Reshaping a nanobody against a Planctomycetota acylphosphatase

Target acylphosphatase: MIRYTVHYIGRVQGVGFRYTCVNIAHRFHVAGYAQNLPDGSVKLVAEGEKSEVLTFIDTITERMSRNIDTEDRTTTEPTNEFGDPASPDTFTIRY

Starting nanobody: DVQLQASGGGSVQAGGSLRLSCVASQNISDINVMGWYRQVPGSQRERVALIALGRTFYAGSVEGRFTISRDNAKNSIYLQMNNLKPEDSAVYYCRAPHESNYWGQGTQVTVSS

The site spans a helical face of the target, from Lys50 to Ser65, and neighboring strands bearing Tyr4 and Asp69 through Thr75. The binder's CDR1 and CDR2 loops meet the helix, while CDR3 mostly follows the strand. Numbering runs sequentially along each chain rather than by an antibody scheme. All structures here are predicted, and the binding outcomes are computed from them, not measured. Each step makes replacements in the binder, starting from the best design so far.

Binder Ala52 in CDR2 rests against target Glu62, while Arg95 in CDR3 bonds to the target's Glu71 backbone and pairs with Asp72. What does A52K/R95Y do?

Result: Predicted affinity falls sharply, and no reliable pose emerges. Lysine could complement Glu62 but may be too long for alanine's space.

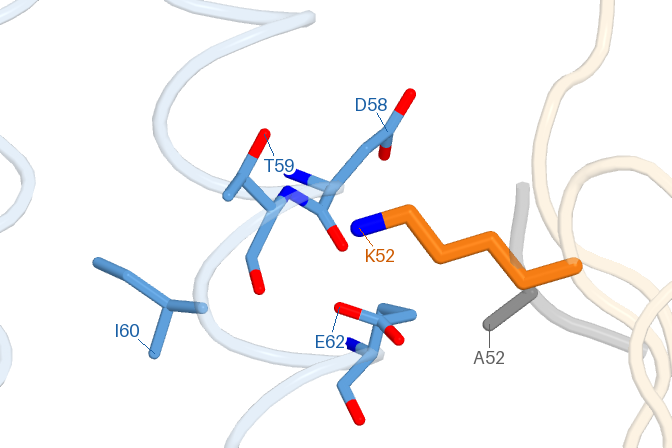
A52K on the earlier pose near target Asp58, Thr59 and Glu62, with the old side chain gray, the new one orange and target residues blue. Only one of the repeated predictions is pictured each time, with dashes for its possible hydrogen bonds; only those that persist from model to model count as bonds in the text.

Binder Arg55 in CDR2 forms a salt bridge with target Glu62. How does R55K/R95I fare, which also gives up Arg95's strand contacts?

Result: The variant is expected to be a far weaker binder, with no convincing placement. Lysine keeps the charge, but isoleucine offers the strand no polar group; either replacement could be responsible.

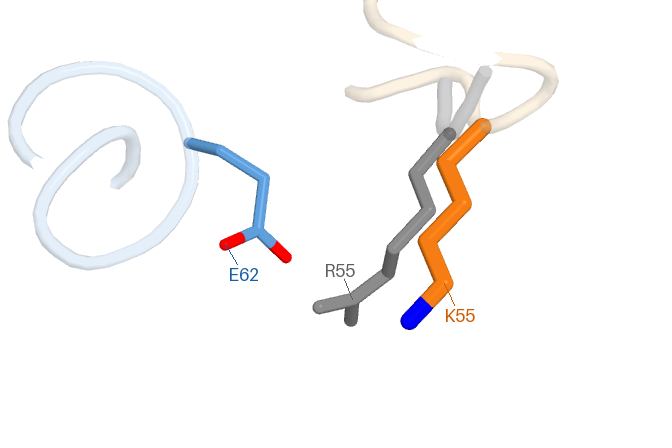
R55K on the earlier pose beside target Glu62.

In CDR2, Leu53 lies against target Asp58, Thr59 and Glu62, and Phe57 covers Glu62 and Ser65. What follows from L53I/F57L?

Result: The predicted effect is strongly negative, leaving the pose uncertain. Both positions stay hydrophobic, so shape probably matters: isoleucine branches earlier, and leucine lacks a flat ring.

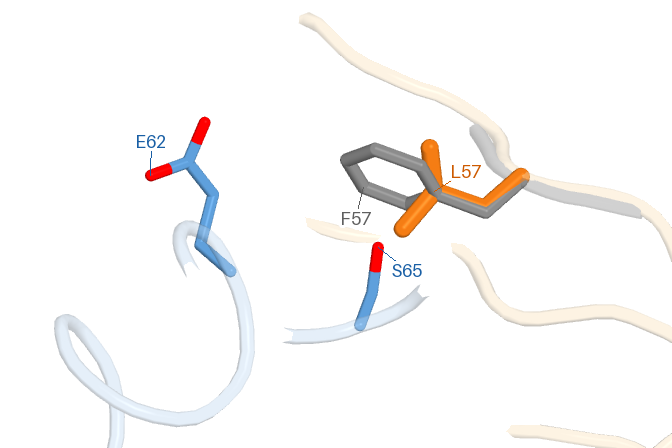
F57L on the earlier pose near target Glu62 and Ser65.

Binder Pro97 in CDR3 touches target Glu71 and Arg73, with a backbone hydrogen bond to the latter. What happens with R55N/P97A, which also removes the salt bridge to Glu62?

Result: Predicted affinity rises, and this becomes the best design so far. Asn55 hydrogen-bonds to Glu62, and Ala97 leans on Arg73. Binder His98 now makes a backbone bond to Arg73, and Asn101 bonds to the Glu71 backbone. Arg95 loses Asp72 and sits near the like-charged Arg73. Removing the proline ring may let CDR3 settle differently, though neither replacement is tested alone.

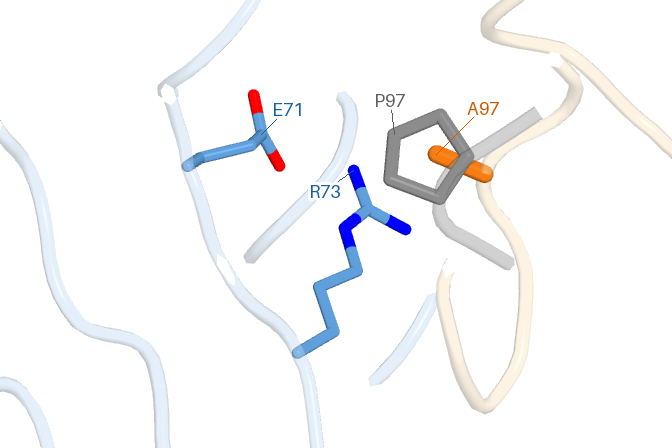
P97A beside target Glu71 and Arg73.

Binder Phe57 covers target Glu62 and Ser65, and Asn101 in CDR3 holds the Glu71 backbone. Where does F57W/N101G lead?

Result: It comes out far behind in the prediction, without a dependable pose. Tryptophan may crowd the helix, and glycine cannot supply asparagine's side-chain hydrogen bond.

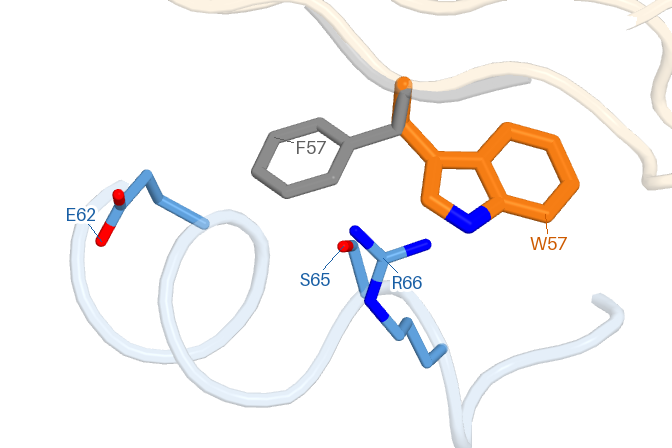
F57W on the earlier pose near target Glu62, Ser65 and Arg66.

Binder Asn32 in CDR1 hydrogen-bonds to target Asp58, while His98 touches Leu54 and bonds to Arg73 through its backbone. What is the effect of N32D/H98Y?

Result: The pair is predicted to be very harmful, and no clear complex forms. Aspartate would put a negative charge beside Asp58, and tyrosine may be too long for histidine's place.

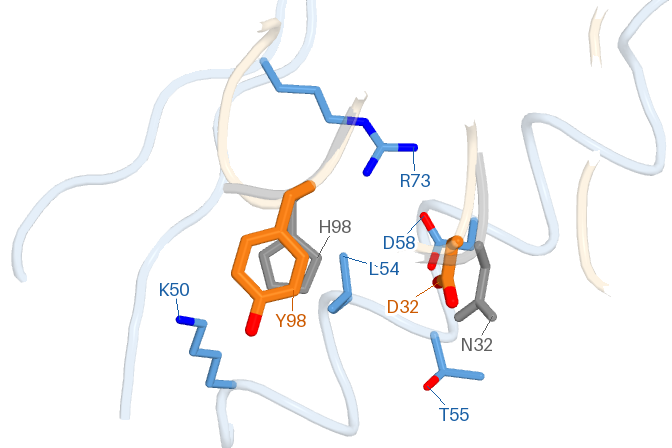
N32D/H98Y on the earlier pose near target Leu54, Asp58 and Arg73.

In CDR3, Glu99 now rests on target Thr75, and Asn101 bonds to the Glu71 backbone. What about E99L/N101R?

Result: Predicted affinity drops steeply, with no trustworthy pose. Leucine brings a hydrophobic group into polar surroundings, and arginine may overshoot the backbone that asparagine reaches.

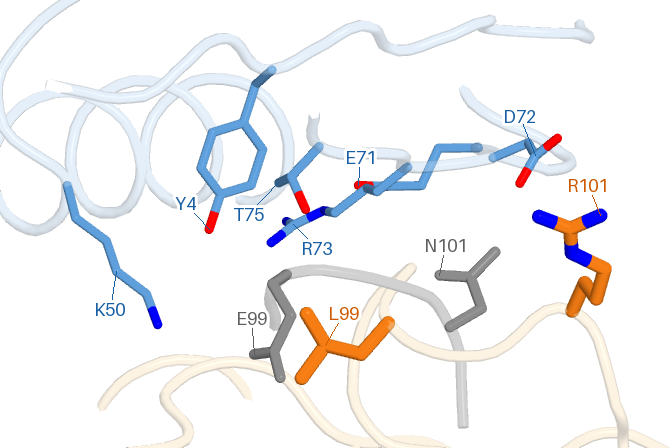
E99L/N101R on the earlier pose near target Glu71, Arg73 and Thr75.

Binder Asn32 bonds to target Asp58, and Glu99 touches Thr75. How does N32R/E99D compare?

Result: This is expected to be a stronger binder and is carried forward. Arg32 only brushes target Leu54, Thr55 and Asp58, while Asp99 grazes Tyr4 and Arg73 through Thr75. A positive charge near the acidic helix plausibly helps, but such light contacts do not settle the cause.

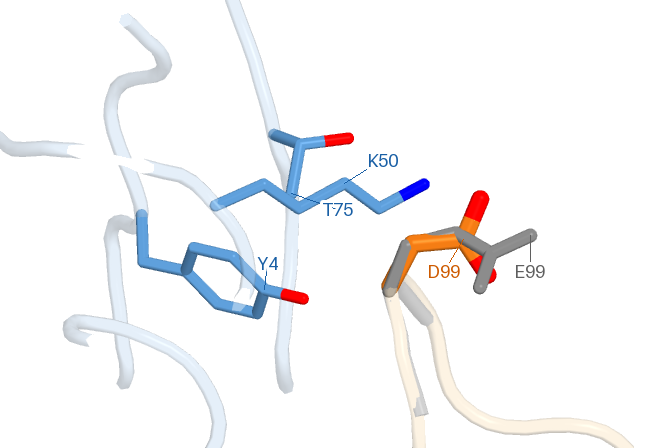
E99D near target Tyr4, Lys50 and Thr75.

Binder Ala52 and Phe57 both lie against target Glu62, with Phe57 also reaching Ser65. What does A52H/F57N bring?

Result: The predicted effect is heavily negative, and the binder finds no settled position. Histidine adds bulk at a close contact, while asparagine probably covers less helix than phenylalanine.

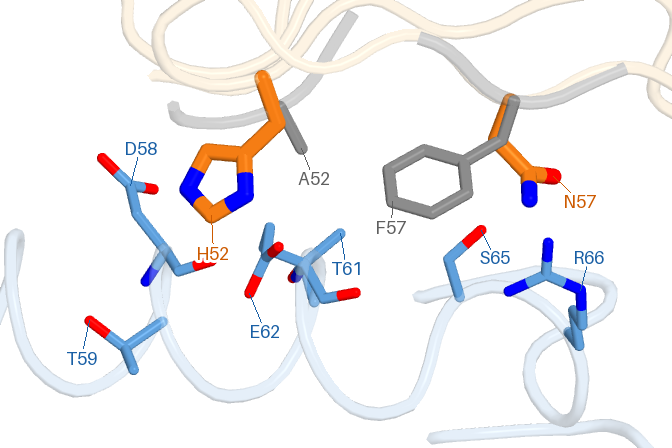
A52H/F57N on the earlier pose near target Thr61, Glu62 and Ser65.

Binder Ala97 leans on target Arg73, and Asp99 skims Tyr4 and the strand beside it. What happens when A97P/D99E restores both starting residues?

Result: The variant falls far behind in the prediction and lacks a credible pose. The smaller residues may suit this CDR3 better, although the starting design docks with the larger ones.

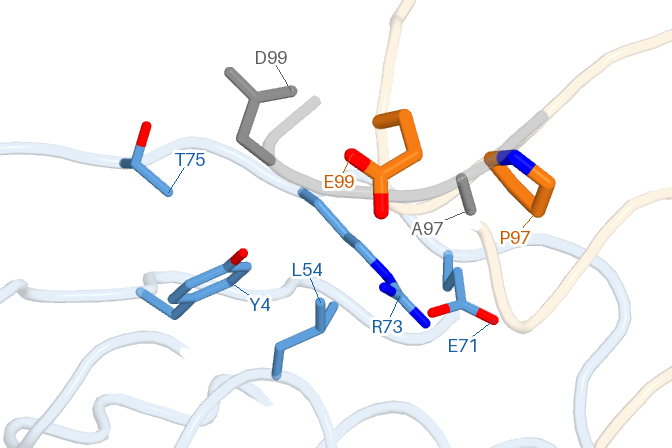
A97P/D99E on the earlier pose near target Tyr4, Arg73 and Thr75.

Binder Asn55 hydrogen-bonds to target Glu62. Arg95 bonds to the Glu71 backbone and pairs with its side chain, but lies close to Arg73. How does N55R/R95Y turn out?

Result: It comes out ahead in the prediction and becomes the best design so far. Arg55 regains the Glu62 salt bridge, while Tyr95 just grazes Glu71. Binder Tyr37 gains a bond to the Asp69 backbone, and Asn101 adds contact with Asp72 and a bond to the Arg73 backbone. The restored bridge and relief of repulsion near Arg73 may both contribute. Since Tyr95 is tolerated here, Lys52 looks the likelier problem in the first step, though the backgrounds differ.

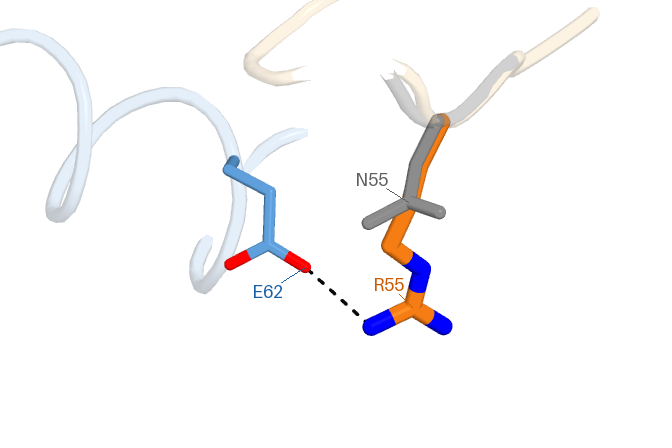
N55R beside target Glu62.

Binder Leu53 sits on target Asp58, Thr59 and Glu62, with Phe57 over Glu62 and Ser65. What comes of L53R/F57L?

Result: A much weaker binder is expected, with its placement unresolved. Arginine suits the acidic neighborhood in charge, but may not reproduce leucine's fit. Both variants carrying Leu57 fare badly, which also casts suspicion on losing the ring.

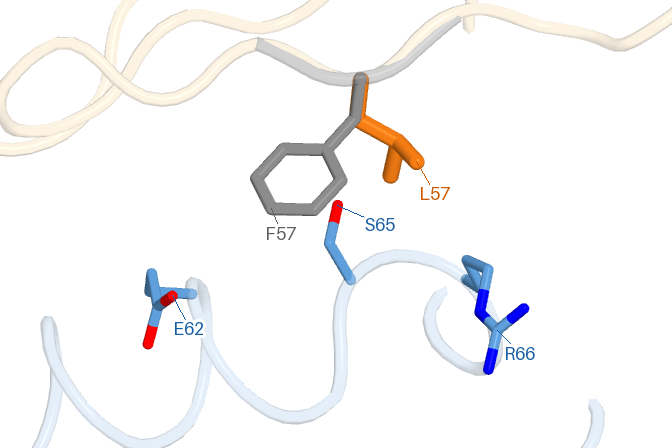
F57L on the earlier pose near target Glu62, Ser65 and Arg66.

Binder Val33 in CDR1 nestles against target Asp58 and Thr61, while Tyr95 lightly meets Glu71. What does V33P/Y95A do?

Result: Predicted affinity falls a long way, and no firm pose remains. Proline may distort CDR1, and alanine may leave a gap at the base of CDR3.

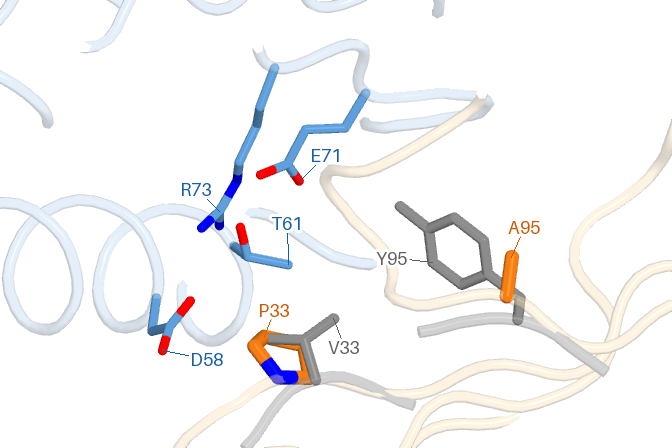
V33P/Y95A near target Asp58, Thr61, Glu71 and Arg73.

Binder Ala52 touches target Glu62, and Ala97 touches Arg73. What is the outcome of A52V/A97I?

Result: The pair is predicted to be harmful. Val52 additionally reaches Thr61, Ile97 reaches Glu71, and Tyr95 bonds to the Glu71 backbone, but Leu53 loses target Thr59. The branched side chains may nudge the binder out of its closest fit despite the added contacts.

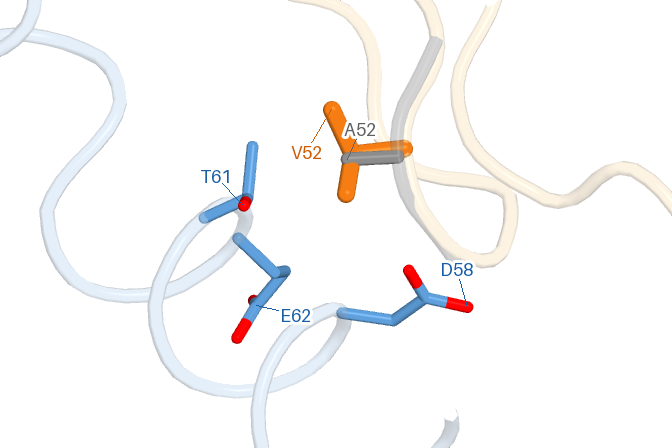
A52V near target Asp58, Thr61 and Glu62.

Binder Arg55 pairs with target Glu62, while Asn101 touches Asp72 and bonds to the backbone of Glu71 and Arg73. How does R55P/N101Y perform?

Result: The predicted effect is strongly negative, with no reliable docking. Proline cannot form the salt bridge, and tyrosine is probably too bulky to mimic asparagine along the strand.

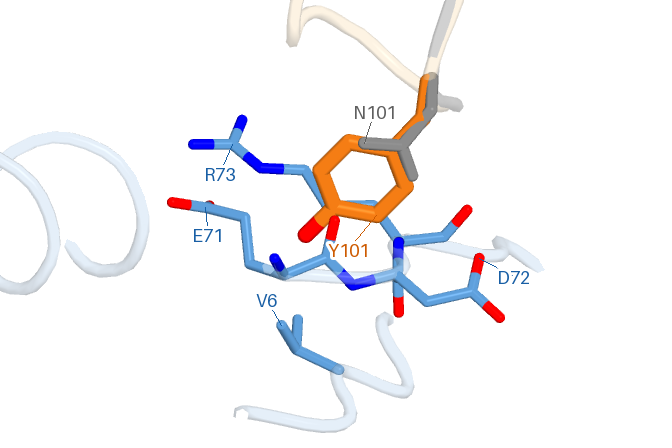
N101Y on the earlier pose near target Glu71, Asp72 and Arg73.

Binder Phe57 covers target Glu62 and Ser65, and Asp99 lightly touches Tyr4 and Arg73 through Thr75. What follows from F57S/D99W?

Result: Predicted affinity drops sharply and the pose shifts. Neither new residue keeps a consistent target contact, and framework Arg47 loses its hydrogen bond to Ser65. Lost packing on the helix, added bulk in CDR3, or both may displace the binder.

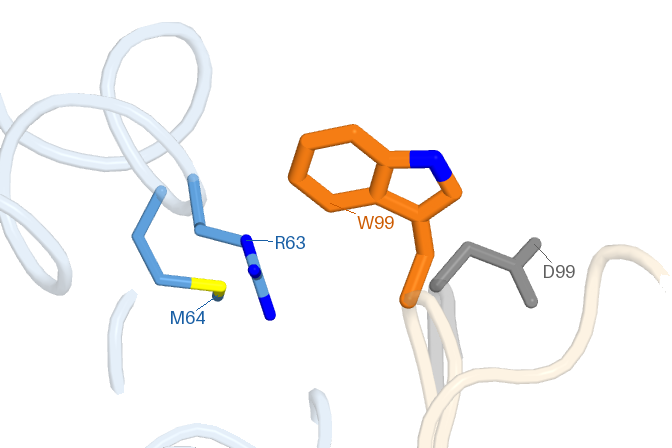
D99W near target Arg63 and Met64, with the old binder laid onto the new pose.

Binder Ala97 still rests on target Arg73, and Asp99 still skims the strands. What does A97P/D99E do now that Arg55 and Tyr95 are present?

Result: It comes out behind in the prediction, though this time a pose holds. Pro97 touches Arg73 and bonds to it through the backbone, while Glu99 grazes the same residues as aspartate, plus Lys50. These contacts do not explain the decline.

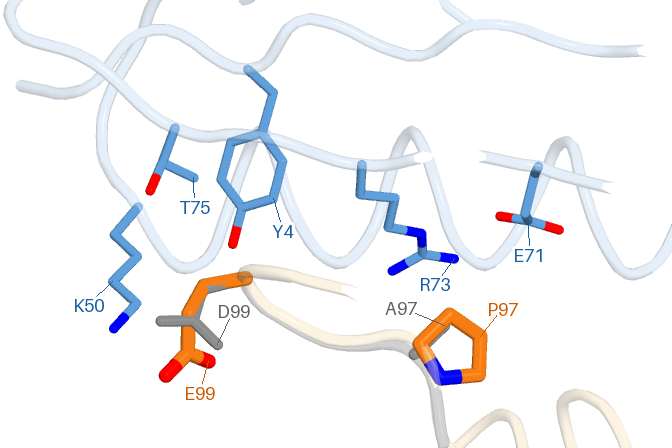
A97P/D99E near target Tyr4, Lys50, Arg73 and Thr75.

The best design overall comes from the N55R/R95Y step and differs from the start by N32R/R95Y/P97A/E99D. It is expected to be a much stronger binder than the starting nanobody, and its interface is modelled with confidence.

Final nanobody: DVQLQASGGGSVQAGGSLRLSCVASQNISDIRVMGWYRQVPGSQRERVALIALGRTFYAGSVEGRFTISRDNAKNSIYLQMNNLKPEDSAVYYCYAAHDSNYWGQGTQVTVSS

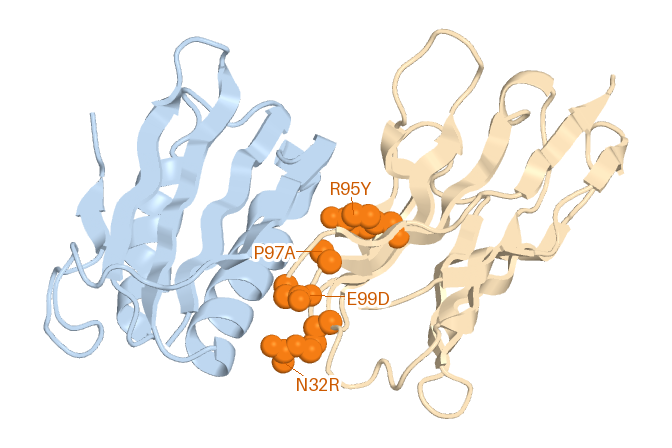
The final complex, with the target pale blue, the binder pale orange and side chains that differ from the start as orange spheres.

On the target's acidic helix, the predictions favor positive charges around a closely fitted hydrophobic patch. In the final model, binder Arg32 pairs with target Asp58 and hydrogen-bonds to Thr55, while binder Arg55 pairs with Glu62. The patch consists of Val33, a small Ala52, Leu53 and the flat ring of Phe57.

Along the target's strand and adjoining loop, the predictions favor hydrogen bonds to the backbone: binder Arg47 to Ile68, Tyr37 to Asp69, His98 to Arg73, and Asn101 to Glu71 and Arg73. They also lean toward uncharged tyrosine at binder position 95, and compact alanine and aspartate at 97 and 99.

They argue against enlarging binder Ala52, replacing Leu53, Phe57 or Asn101, putting an acid opposite target Asp58, and introducing proline or bulky side chains at close contacts. Because every replacement comes paired with another, these preferences for individual positions remain inferences.